A Nanobody on a Helical Face of an ABC-Three Component Systems Protein: Notes on Interface Chemistry

The target is an ABC-three component systems C-terminal domain-containing protein from Acetobacteraceae, and the sequence used may be one domain of it. The binder is a nanobody, a single antibody domain that reaches its target mainly through three loops, CDR1 to CDR3. Residues are numbered sequentially along each chain as shown, not by an antibody scheme.

Target sequence: MIGGKDQAGASAGGDIVGRDKRTHISVDLRRNINGQKIDALKERLLAEINNDTQVGEIIDDLQRYNNRRKSYDGIDGLEPKLRAAQRDSEILDAIEQKEMFAKLLTKWTLYASAQEIFAHLLSLAVHEFRMQIQPLLADLDRQTYNDLVTHRIIRPLMDEIGDCPLNMDAMVTMGLYYWLAEQCFVRWHA

Starting nanobody: DVQLVESGGGVVQPGGSLRLSCVASGYTVSSNVNGWYRQAPGKEREKVAHIFPDGSTSYADSAKGRFTISRDESKNTVYLQMNSLRPEDTAAYYCRAFPPSLFGSYWGQGTLVTVSS

Computed backbone of the complex, before any changes:
């Protein structure tokens, strides 16, 4: 579904006079619609924080990621998965980053809008990995893999999050990616 | 159909410069990840540089400071400007595209760069 045939540069860069100087109105309608949704969630999150409006339940859309998928290869846990993929050099940083994200997730699930934001980010990351990274894995050297994950997953997630109370920097956003691997939603081996 | 055609290779003395061109068809260079790779005789093909849709770039350590990847959207072309060339830069240079589809990546036919002292 996601294609590289969008005309990212088809419209002239910058705003159009009278509304915005940007000419990206037609560049990516799907992304524009998603951006409008997450902006509304960020506004609601600020109100929930200010009013201390907390929730006691985890929404179904987020809970699906807490229900770990079965491992088809019998390999459980982030460290064993990294070893099986010959990614031993990533282990210490990956565990640290995954724990940073897990801690942020636990802290912010007290707010309904934060749960919806996390569910959105998690679903986007899984979708992008399956569509844009997984089919290429056999053909990627490590540097190229790192470039593509950064460009197709991490940076778009950070752009989607933007400036909001969650404060997800690149390390925490990599943690989200490794957390998904631990939950068996991202897989590096066939 | 995606096609990538490299040009600009040749023989140059150490310290010299070359600019490689990769004319793309079947996709828009500004909407995809494009790269340059090289393969010296007897060695594996290695990344030299990538350029991303947002214009940001990534370089192999061996290329940093000497090589510049760029693009010209009006010509649908990706460039590699190589300065301060060394004998170890001698290789076949390949253009590569990573369209955001399920069909893998695409390679050009290569252009030979020889840096001889």
């Amino acid at each position: 579904m996601i294609g590289g045939k969008d005309q990212a540069g088809a419209s002239a860069g910058g705003d159009i006079v009278g509304r915005d100087k940007r000419t990206h109105i037609s560049v990516d309608l799907r992304r524009n619609i998603n951006g409008q949704k997450i902006d509304a969630l960020k506004e609601r999150l600020l109100a929930e924080i200010n009013n201390d409006t907390q929730v006691g339940e985890i929404i179904d859309d987020l809970q699906r990621y807490n229900n770990r998928r079965k491992s088809y290869d019998g390999i459980d846990g982030l460290e064993p998965k990294l070893r099986a993929a010959q990614r031993d050099s990533e282990i210490l940083d990956a565990i640290e980053q995954k724990e940073m994200f897990a801690k942020l997730l636990t802290k912010w699930t007290l707010y309904a809008s934060a749960q919806e934001i996390f569910a959105h980010l998690l679903s986007l990351a899984v979708h992008e990995f399956r569509m844009q990274i997984q089919p290429l894995l056999a053909d990627l050297d490590r540097q190229t893999y790192n470039d593509l994950v950064t460009h197709r997953i991490i940076r778009p997630l950070m752009d989607e999050i933007g400036d909001c109370p969650l404060n997800m920097d690149a390390m925490v956003t990599m943690g989200l990616y490794y957390w998904l691997a631990e939950q068996c939603f991202v897989r590096w081996h066939a | 159909d995606v096609q990538l055609v490299e040009s600009g290779g040749g023989v140059v003395q150490p310290g010299g410069s070359l600019r490689l061109s990769c004319v793309a068809s079947g996709y828009t260079v500004s909407s995809n990840v494009n790269g340059w790779y090289r393969q010296a005789p007897g060695k594996e093909r290695e990344k030299v540089a990538h350029i991303f849709p947002d214009g940001s770039t990534s370089y192999a350590d061996s290329a940093k400071g000497r090589f510049t990847i760029s693009r010209d959207e009006s010509k649908n072309t990706v460039y590699l400007q190589m300065n301060s060339l060394r004998p170890e830069d001698t290789a076949a240079y390949y253009c590569r595209a990573f369209p955001p589809s399920l069909f893998g990546s695409y390679w050009g036919q290569g252009t030979l760069v020889t840096v001889s002292s």

The starting design sat against a mostly helical surface of the target. In CDR3, the binder's Phe98 packed on target Leu136, Thr144 and Leu148, while its backbone hydrogen-bonded to Arg152. The backbone of binder Pro100 hydrogen-bonded to target Gln132, and binder Leu102 packed on Met131. In CDR2, binder Phe52 lay against Asp147 and His151, His50 and Ser58 hydrogen-bonded to Asp147, and Asp54 formed a salt bridge with Arg155. Val33 of CDR1 packed on Leu148 and His151. Two framework residues helped: Lys47 paired its positive charge with Asp147, and Tyr37 hydrogen-bonded to Thr144.

Both the structures and the effects on binding described here were computed by a structure prediction model; none was measured in a laboratory. Each round below is compared with the reference, meaning the best design up to that point.

The first round tried S31Y + F52Y. The pair was computed to be unfavorable, and the reference stayed as it was. Binder Ser31, in CDR1, had no steady partner on the target, whereas Phe52 packed on Asp147 and His151. The model gave no reliable placement for the new tyrosines, so their contacts cannot be read. Tyrosine keeps the aromatic ring of phenylalanine and adds a polar hydroxyl, which does not by itself explain the result, and the two changes cannot be separated.

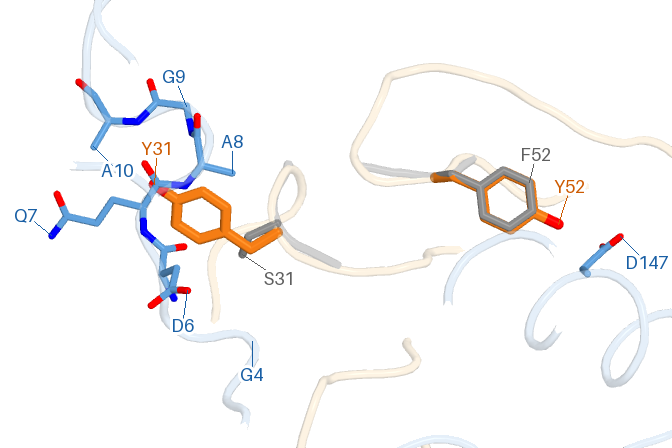
S31Y and F52Y, with the old side chains in gray, the new ones in orange and target residues, including Asp6, Gln7 and Asp147, in blue; the variant is laid onto the earlier design's pose. These views use one predicted model apiece and draw its polar contacts as dashes; the text follows the consensus of the predictions, so the two can differ.

The second round tried F52S + S105N. It underperformed in silico, and the reference was kept. Phe52 was the ring lying on target Asp147 and His151; Ser105, late in CDR3, made only slight contact with Leu136. No dependable pose came back for the variant. A likely reason is that serine is too small and too polar to replace the packing of a phenylalanine ring, though S105N may have contributed.

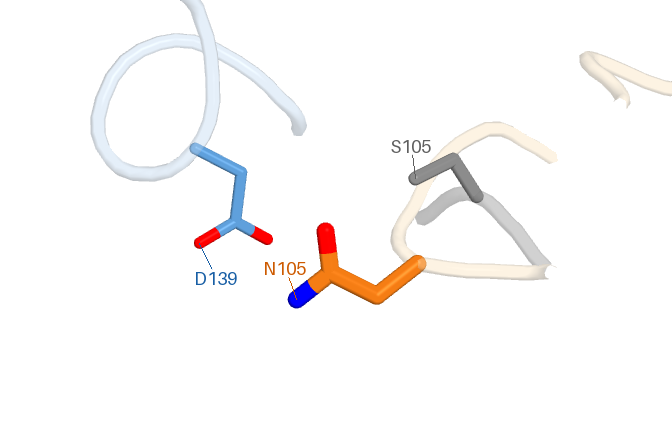
S105N beside target Asp139, with the variant laid onto the earlier design's pose.

The third round tried S31N + F52Y + F98L. Together these were predicted to be deleterious, and the reference did not change. Two of the three positions were in use: Phe52 on Asp147 and His151, and Phe98 on Leu136, Thr144 and Leu148. The variant's placement was too uncertain to show what replaced those contacts. Leucine is smaller than phenylalanine but still greasy, so the chemistry of F98L does not single it out as the cause.

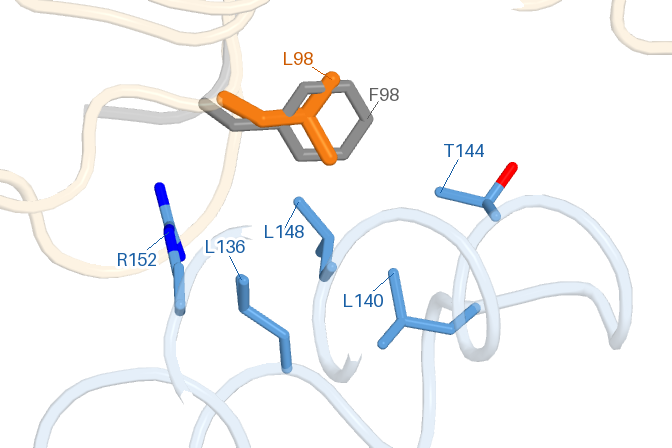
F98L near target Leu136, Leu140, Thr144, Leu148 and Arg152, with the variant laid onto the earlier design's pose.

The fourth round tried F98L + F103K. This pair was computed to be strongly favorable, and it became the new reference. The binder shifted on the target. Leu98 now touched Leu136, Leu140 and Thr144 only lightly, and position 103 had no steady contact either before or after. Nearby, binder Pro99 gained packing on Leu136 and Pro100 on Arg152, while Val33 lost its contact with Leu148. Perhaps the smaller leucine gave the loop room to resettle, but these modest exchanges do not account for so large a predicted gain, and credit cannot be divided between the two changes.

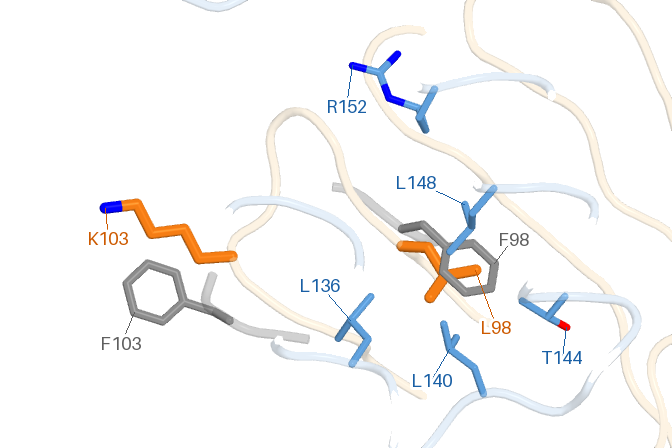
F98L and F103K, with target Leu136, Leu140, Thr144, Leu148 and Arg152.

The fifth round tried S31N + F52Y on that new reference. The result was predicted to be strongly deleterious, so the reference stood. As before, Ser31 had no steady contact and Phe52 packed on Asp147 and His151. The model could not place the variant with confidence. This pair had also been part of the third round, so it had now accompanied a poor result in two different backgrounds. The contacts do not say why.

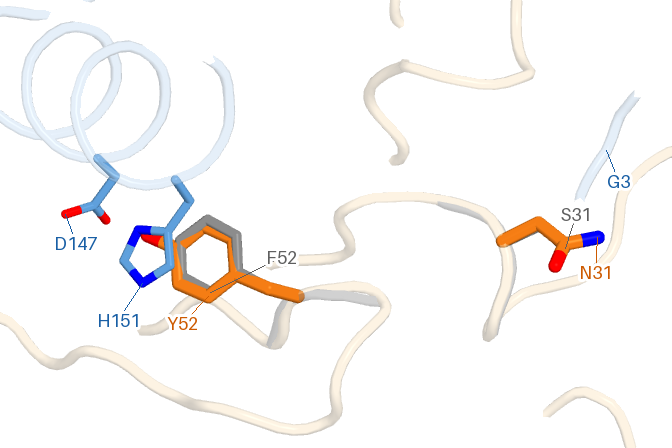
S31N and F52Y near target Gly3, Asp147 and His151, with the variant laid onto the earlier design's pose.

The sixth round tried F52D + P99A. It was computed to be strongly unfavorable, leaving the reference in place. Phe52 sat directly on target Asp147, and Pro99 packed on Leu136. The variant's pose was not trustworthy, but plain charge offers an inference: an aspartate at position 52 would bring a negative charge toward the negative Asp147 and give up the ring as well. P99A also trimmed a greasy contact, so the blame may be shared.

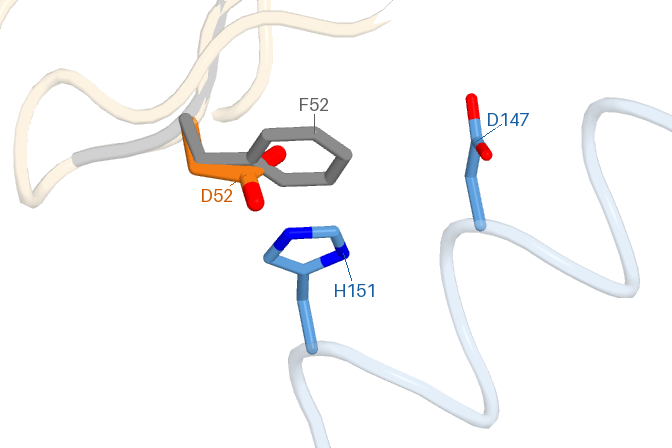
F52D near target Asp147 and His151, with the variant laid onto the earlier design's pose.

The seventh round tried R96N + P100R. In silico it underperformed the reference by a wide margin and was not carried forward. Binder Arg96, in CDR3, used its side chain to hydrogen-bond to the backbone of target Asp139. Pro100 hydrogen-bonded through its own backbone to Gln132 and packed on Arg152. What the variant did instead is unclear, as its modelled position was unreliable. Asparagine is shorter than arginine and carries no charge, so it probably could not take over the role of Arg96; the share owed to P100R is unknown.

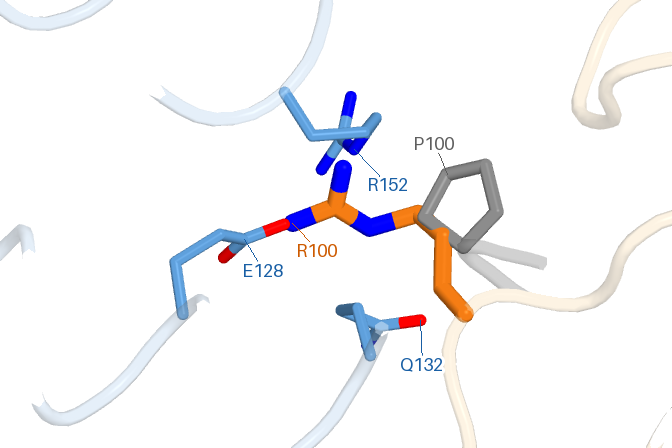
P100R near target Glu128, Gln132 and Arg152, with the variant laid onto the earlier design's pose.

The eighth round tried F52Y + G104A. The pair was predicted to be beneficial and became the reference. Where Phe52 had packed on Asp147 and His151, Tyr52 hydrogen-bonded to both and packed on His151 and Arg152. Position 104 brushed Leu136 before and after. The pose shifted too: Val33 regained Leu148, the backbone of Lys47 hydrogen-bonded to Gln143, and Pro53 packed on Arg152, while His50 lost its packing on Thr144 and Pro100 its packing on Arg152. Tyrosine's hydroxyl plausibly suits this polar patch, but G104A arrived with it, so F52Y cannot claim the gain alone.

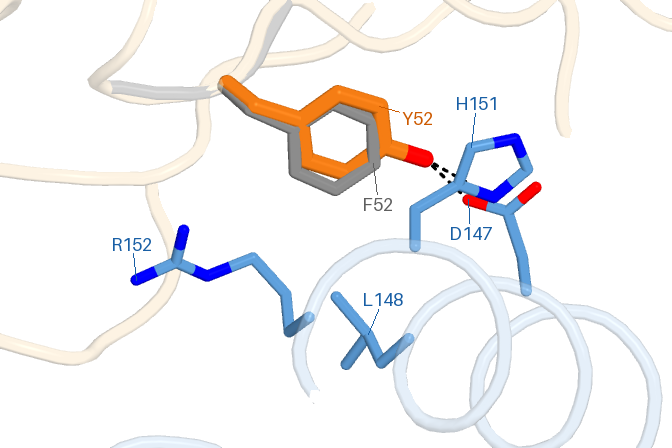
F52Y near target Asp147, Leu148, His151 and Arg152, with the old binder laid onto the new pose.

The ninth round tried S31N + Y52F + P99L. It outperformed the reference in silico and replaced it. Phe52 gave up the hydrogen bonds of Tyr52 but packed on Asp147, His151 and Arg152. Asn31 had no steady contact, where Ser31 had grazed His24. Leu99 only grazed Leu136, whereas Pro99 had packed on Gln132, Pro135 and Leu136 and hydrogen-bonded to Gln132 through its backbone. In the shifted pose, His50 packed on Thr144 again, Leu98 gained Leu148, and Pro100 exchanged Met131 for Gln132. Better packing around these residues may have outweighed the lost hydrogen bonds, though three changes came together and none can be credited alone.

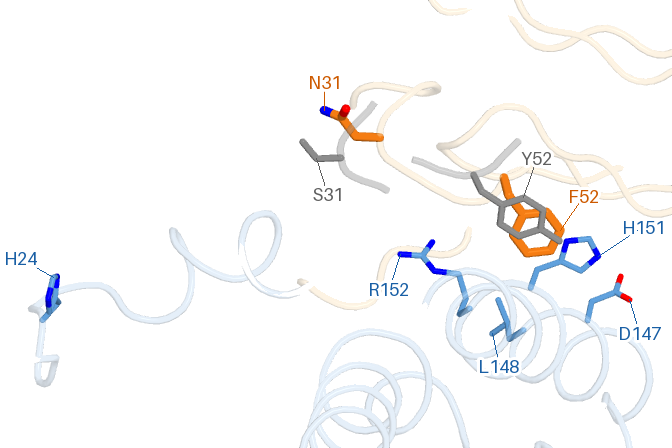
S31N and Y52F, with target His24, Asp147, Leu148, His151 and Arg152.

The tenth round tried L99R + K103F + A104L. The trio was computed to be strongly unfavorable, and the reference remained. All three positions had made only light contact: Leu99 with Leu136, Lys103 with Pro135 and Leu136, and Ala104 with Leu136 and Asp139. The model found no convincing pose for the variant. One possible cause is size, since all three replacements are bulkier than what they replaced in a closely fitted stretch of loop, but the contacts do not show which mattered.

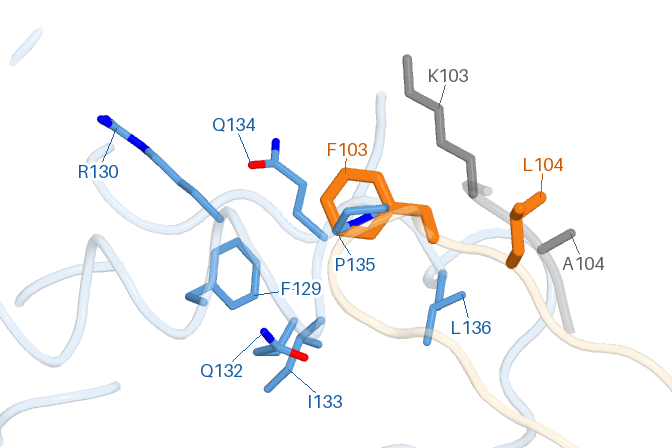
K103F and A104L near target residues including Phe129, Ile133, Pro135 and Leu136, with the variant laid onto the earlier design's pose.

The eleventh round tried L99N + S105D. It was predicted to be strongly deleterious and was set aside. Leu99 touched Leu136 lightly, but Ser105 was by now well engaged, hydrogen-bonding to target Asp139 through its backbone and in a further hydrogen bond. No firm placement emerged for the variant. An aspartate at 105 would face the like charge of Asp139, a probable source of repulsion, although L99N was present too.

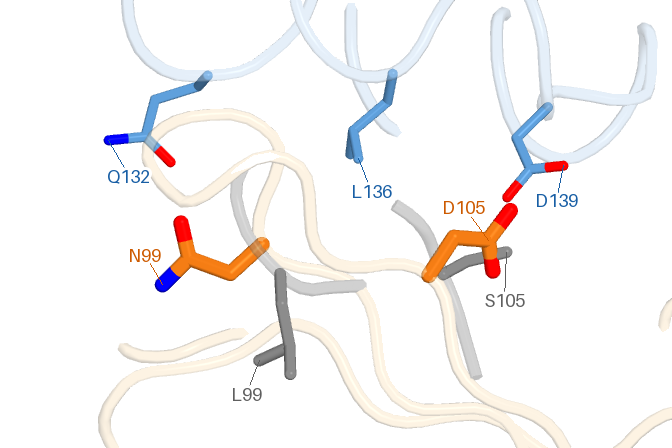
L99N and S105D near target Gln132, Leu136 and Asp139, with the variant laid onto the earlier design's pose.

The twelfth round tried R96K + P100I. This was computed to be strongly unfavorable, so the reference held. The side chain of Arg96 was doing three jobs: a hydrogen bond to the backbone of Asp139, a salt bridge with Asp141 and a hydrogen bond to Thr144. Pro100 packed on Gln132, Pro135 and Leu136. The variant could not be placed confidently. Lysine keeps the positive charge but has fewer hydrogen-bonding groups than arginine, so it may not manage all three jobs; P100I could also have done harm.

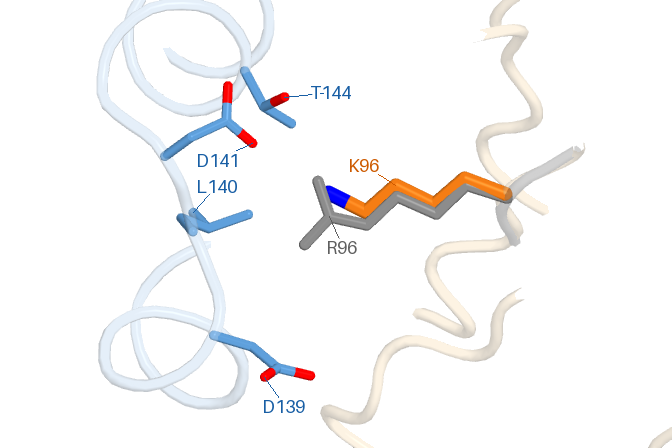
R96K near target Asp139, Leu140, Asp141 and Thr144, with the variant laid onto the earlier design's pose.

The thirteenth round tried F52N + S105Q. It underperformed the reference heavily in silico and was dropped. Here the binder was modelled on a different part of the target: Asn52 packed on Lys107 and Gln105 on Gly56, in place of Phe52 on Asp147, His151 and Arg152 and Ser105 on Asp139. Asparagine has no aromatic ring, so it probably could not hold the original site as phenylalanine did, but either change could have helped to dislodge the binder.

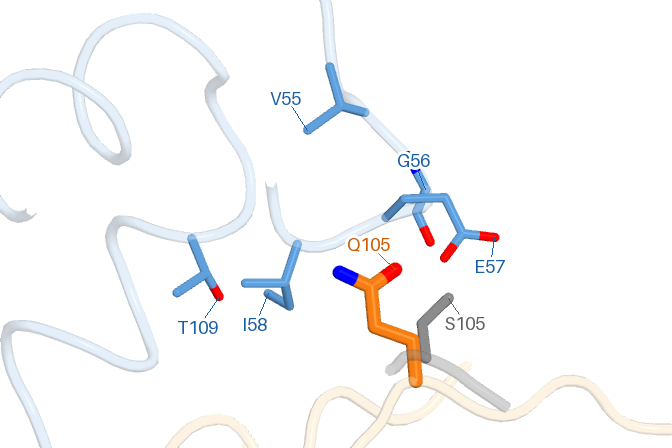
S105Q near target Val55, Gly56, Glu57, Ile58 and Thr109, with the old binder laid onto the new pose.

The fourteenth round tried F52D + T57S. The outcome was predicted to be strongly deleterious, and the reference was retained. Phe52 packed on Asp147, His151 and Arg152, while Thr57 merely grazed His151. Again the variant lacked a dependable pose. T57S is a small change at a lightly used position, so the likelier problem is the aspartate at 52, whose charge matches that of Asp147.

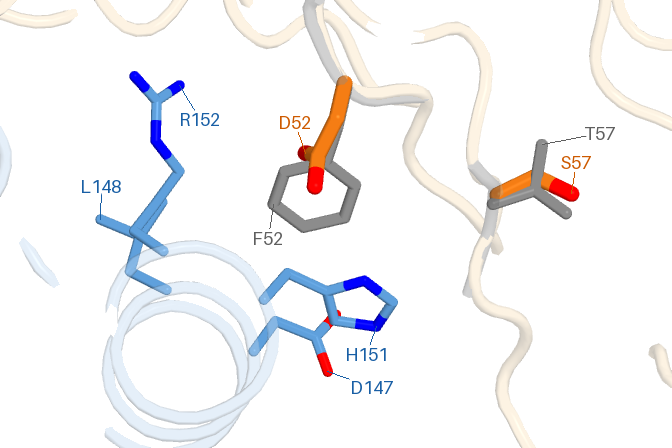
F52D and T57S near target Asp147, Leu148, His151 and Arg152, with the variant laid onto the earlier design's pose.

The fifteenth round tried L98Y + P100R. It was computed to be strongly unfavorable and was not adopted. Leu98 packed on Leu136, Thr144 and Leu148, and Pro100 on Gln132, Pro135 and Leu136. The model's placement of the variant was too doubtful to interpret. Arginine puts a long, charged side chain where a compact, greasy one had packed, which may have cost contact, but L98Y changed the neighboring contact as well.

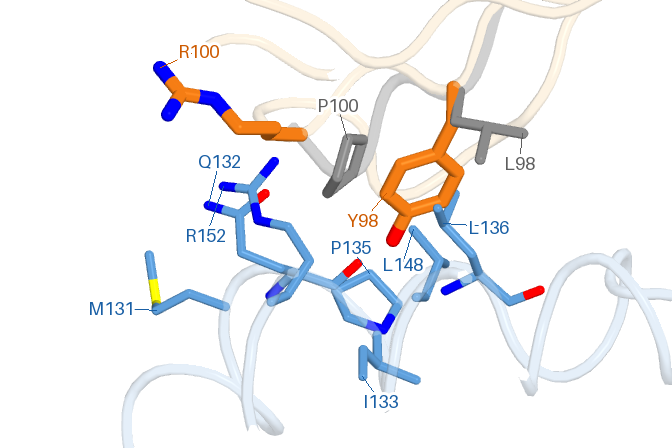
L98Y and P100R near target residues including Gln132, Pro135, Leu136 and Leu148, with the variant laid onto the earlier design's pose.

The best design overall is therefore the reference set in the ninth round. It differs from the start by S31N + F98L + P99L + F103K + G104A, with phenylalanine back at position 52, and it is predicted to be far better than the starting design.

Final nanobody: DVQLVESGGGVVQPGGSLRLSCVASGYTVSNNVNGWYRQAPGKEREKVAHIFPDGSTSYADSAKGRFTISRDESKNTVYLQMNSLRPEDTAAYYCRALLPSLKASYWGQGTLVTVSS

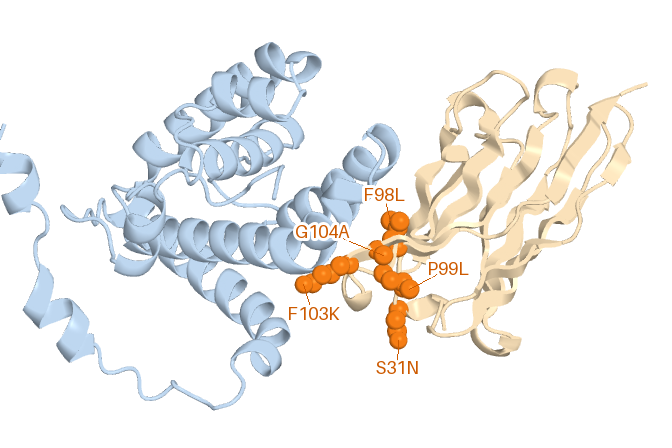
The whole final complex, with the target in pale blue, the binder in pale orange and the side chains that differ from the start as orange spheres.

What does this target want from a binder? The predictions favor a greasy CDR3 tip between two polar anchors. Arginine at 96 serves target Asp139, Asp141 and Thr144; asparagine and lysine there both appeared in failing pairs. Leucine at 98 suits Leu136, Thr144 and Leu148, and the compact proline at 100 suits Gln132, Pro135 and Leu136. Small serine at 105 fits beside Asp139, while asparagine, aspartate and glutamine all did poorly there, always with a companion change.

At 52, the predictions favor an aromatic ring against Asp147, His151 and Arg152. Phenylalanine and tyrosine each appeared in a successful reference, though tyrosine depended on its context; serine, asparagine and aspartate never succeeded. Around it, Lys47, His50 and Ser58 answer the negative Asp147 with charge and hydrogen bonds. They were never varied, so their importance is inferred from contacts alone.

Above all, the predictions advise against placing acids near Asp139 or Asp147, and against giving up the ring at 52. They also count against bulk or charge at the CDR3 tip, with less certainty, because those changes always came in company.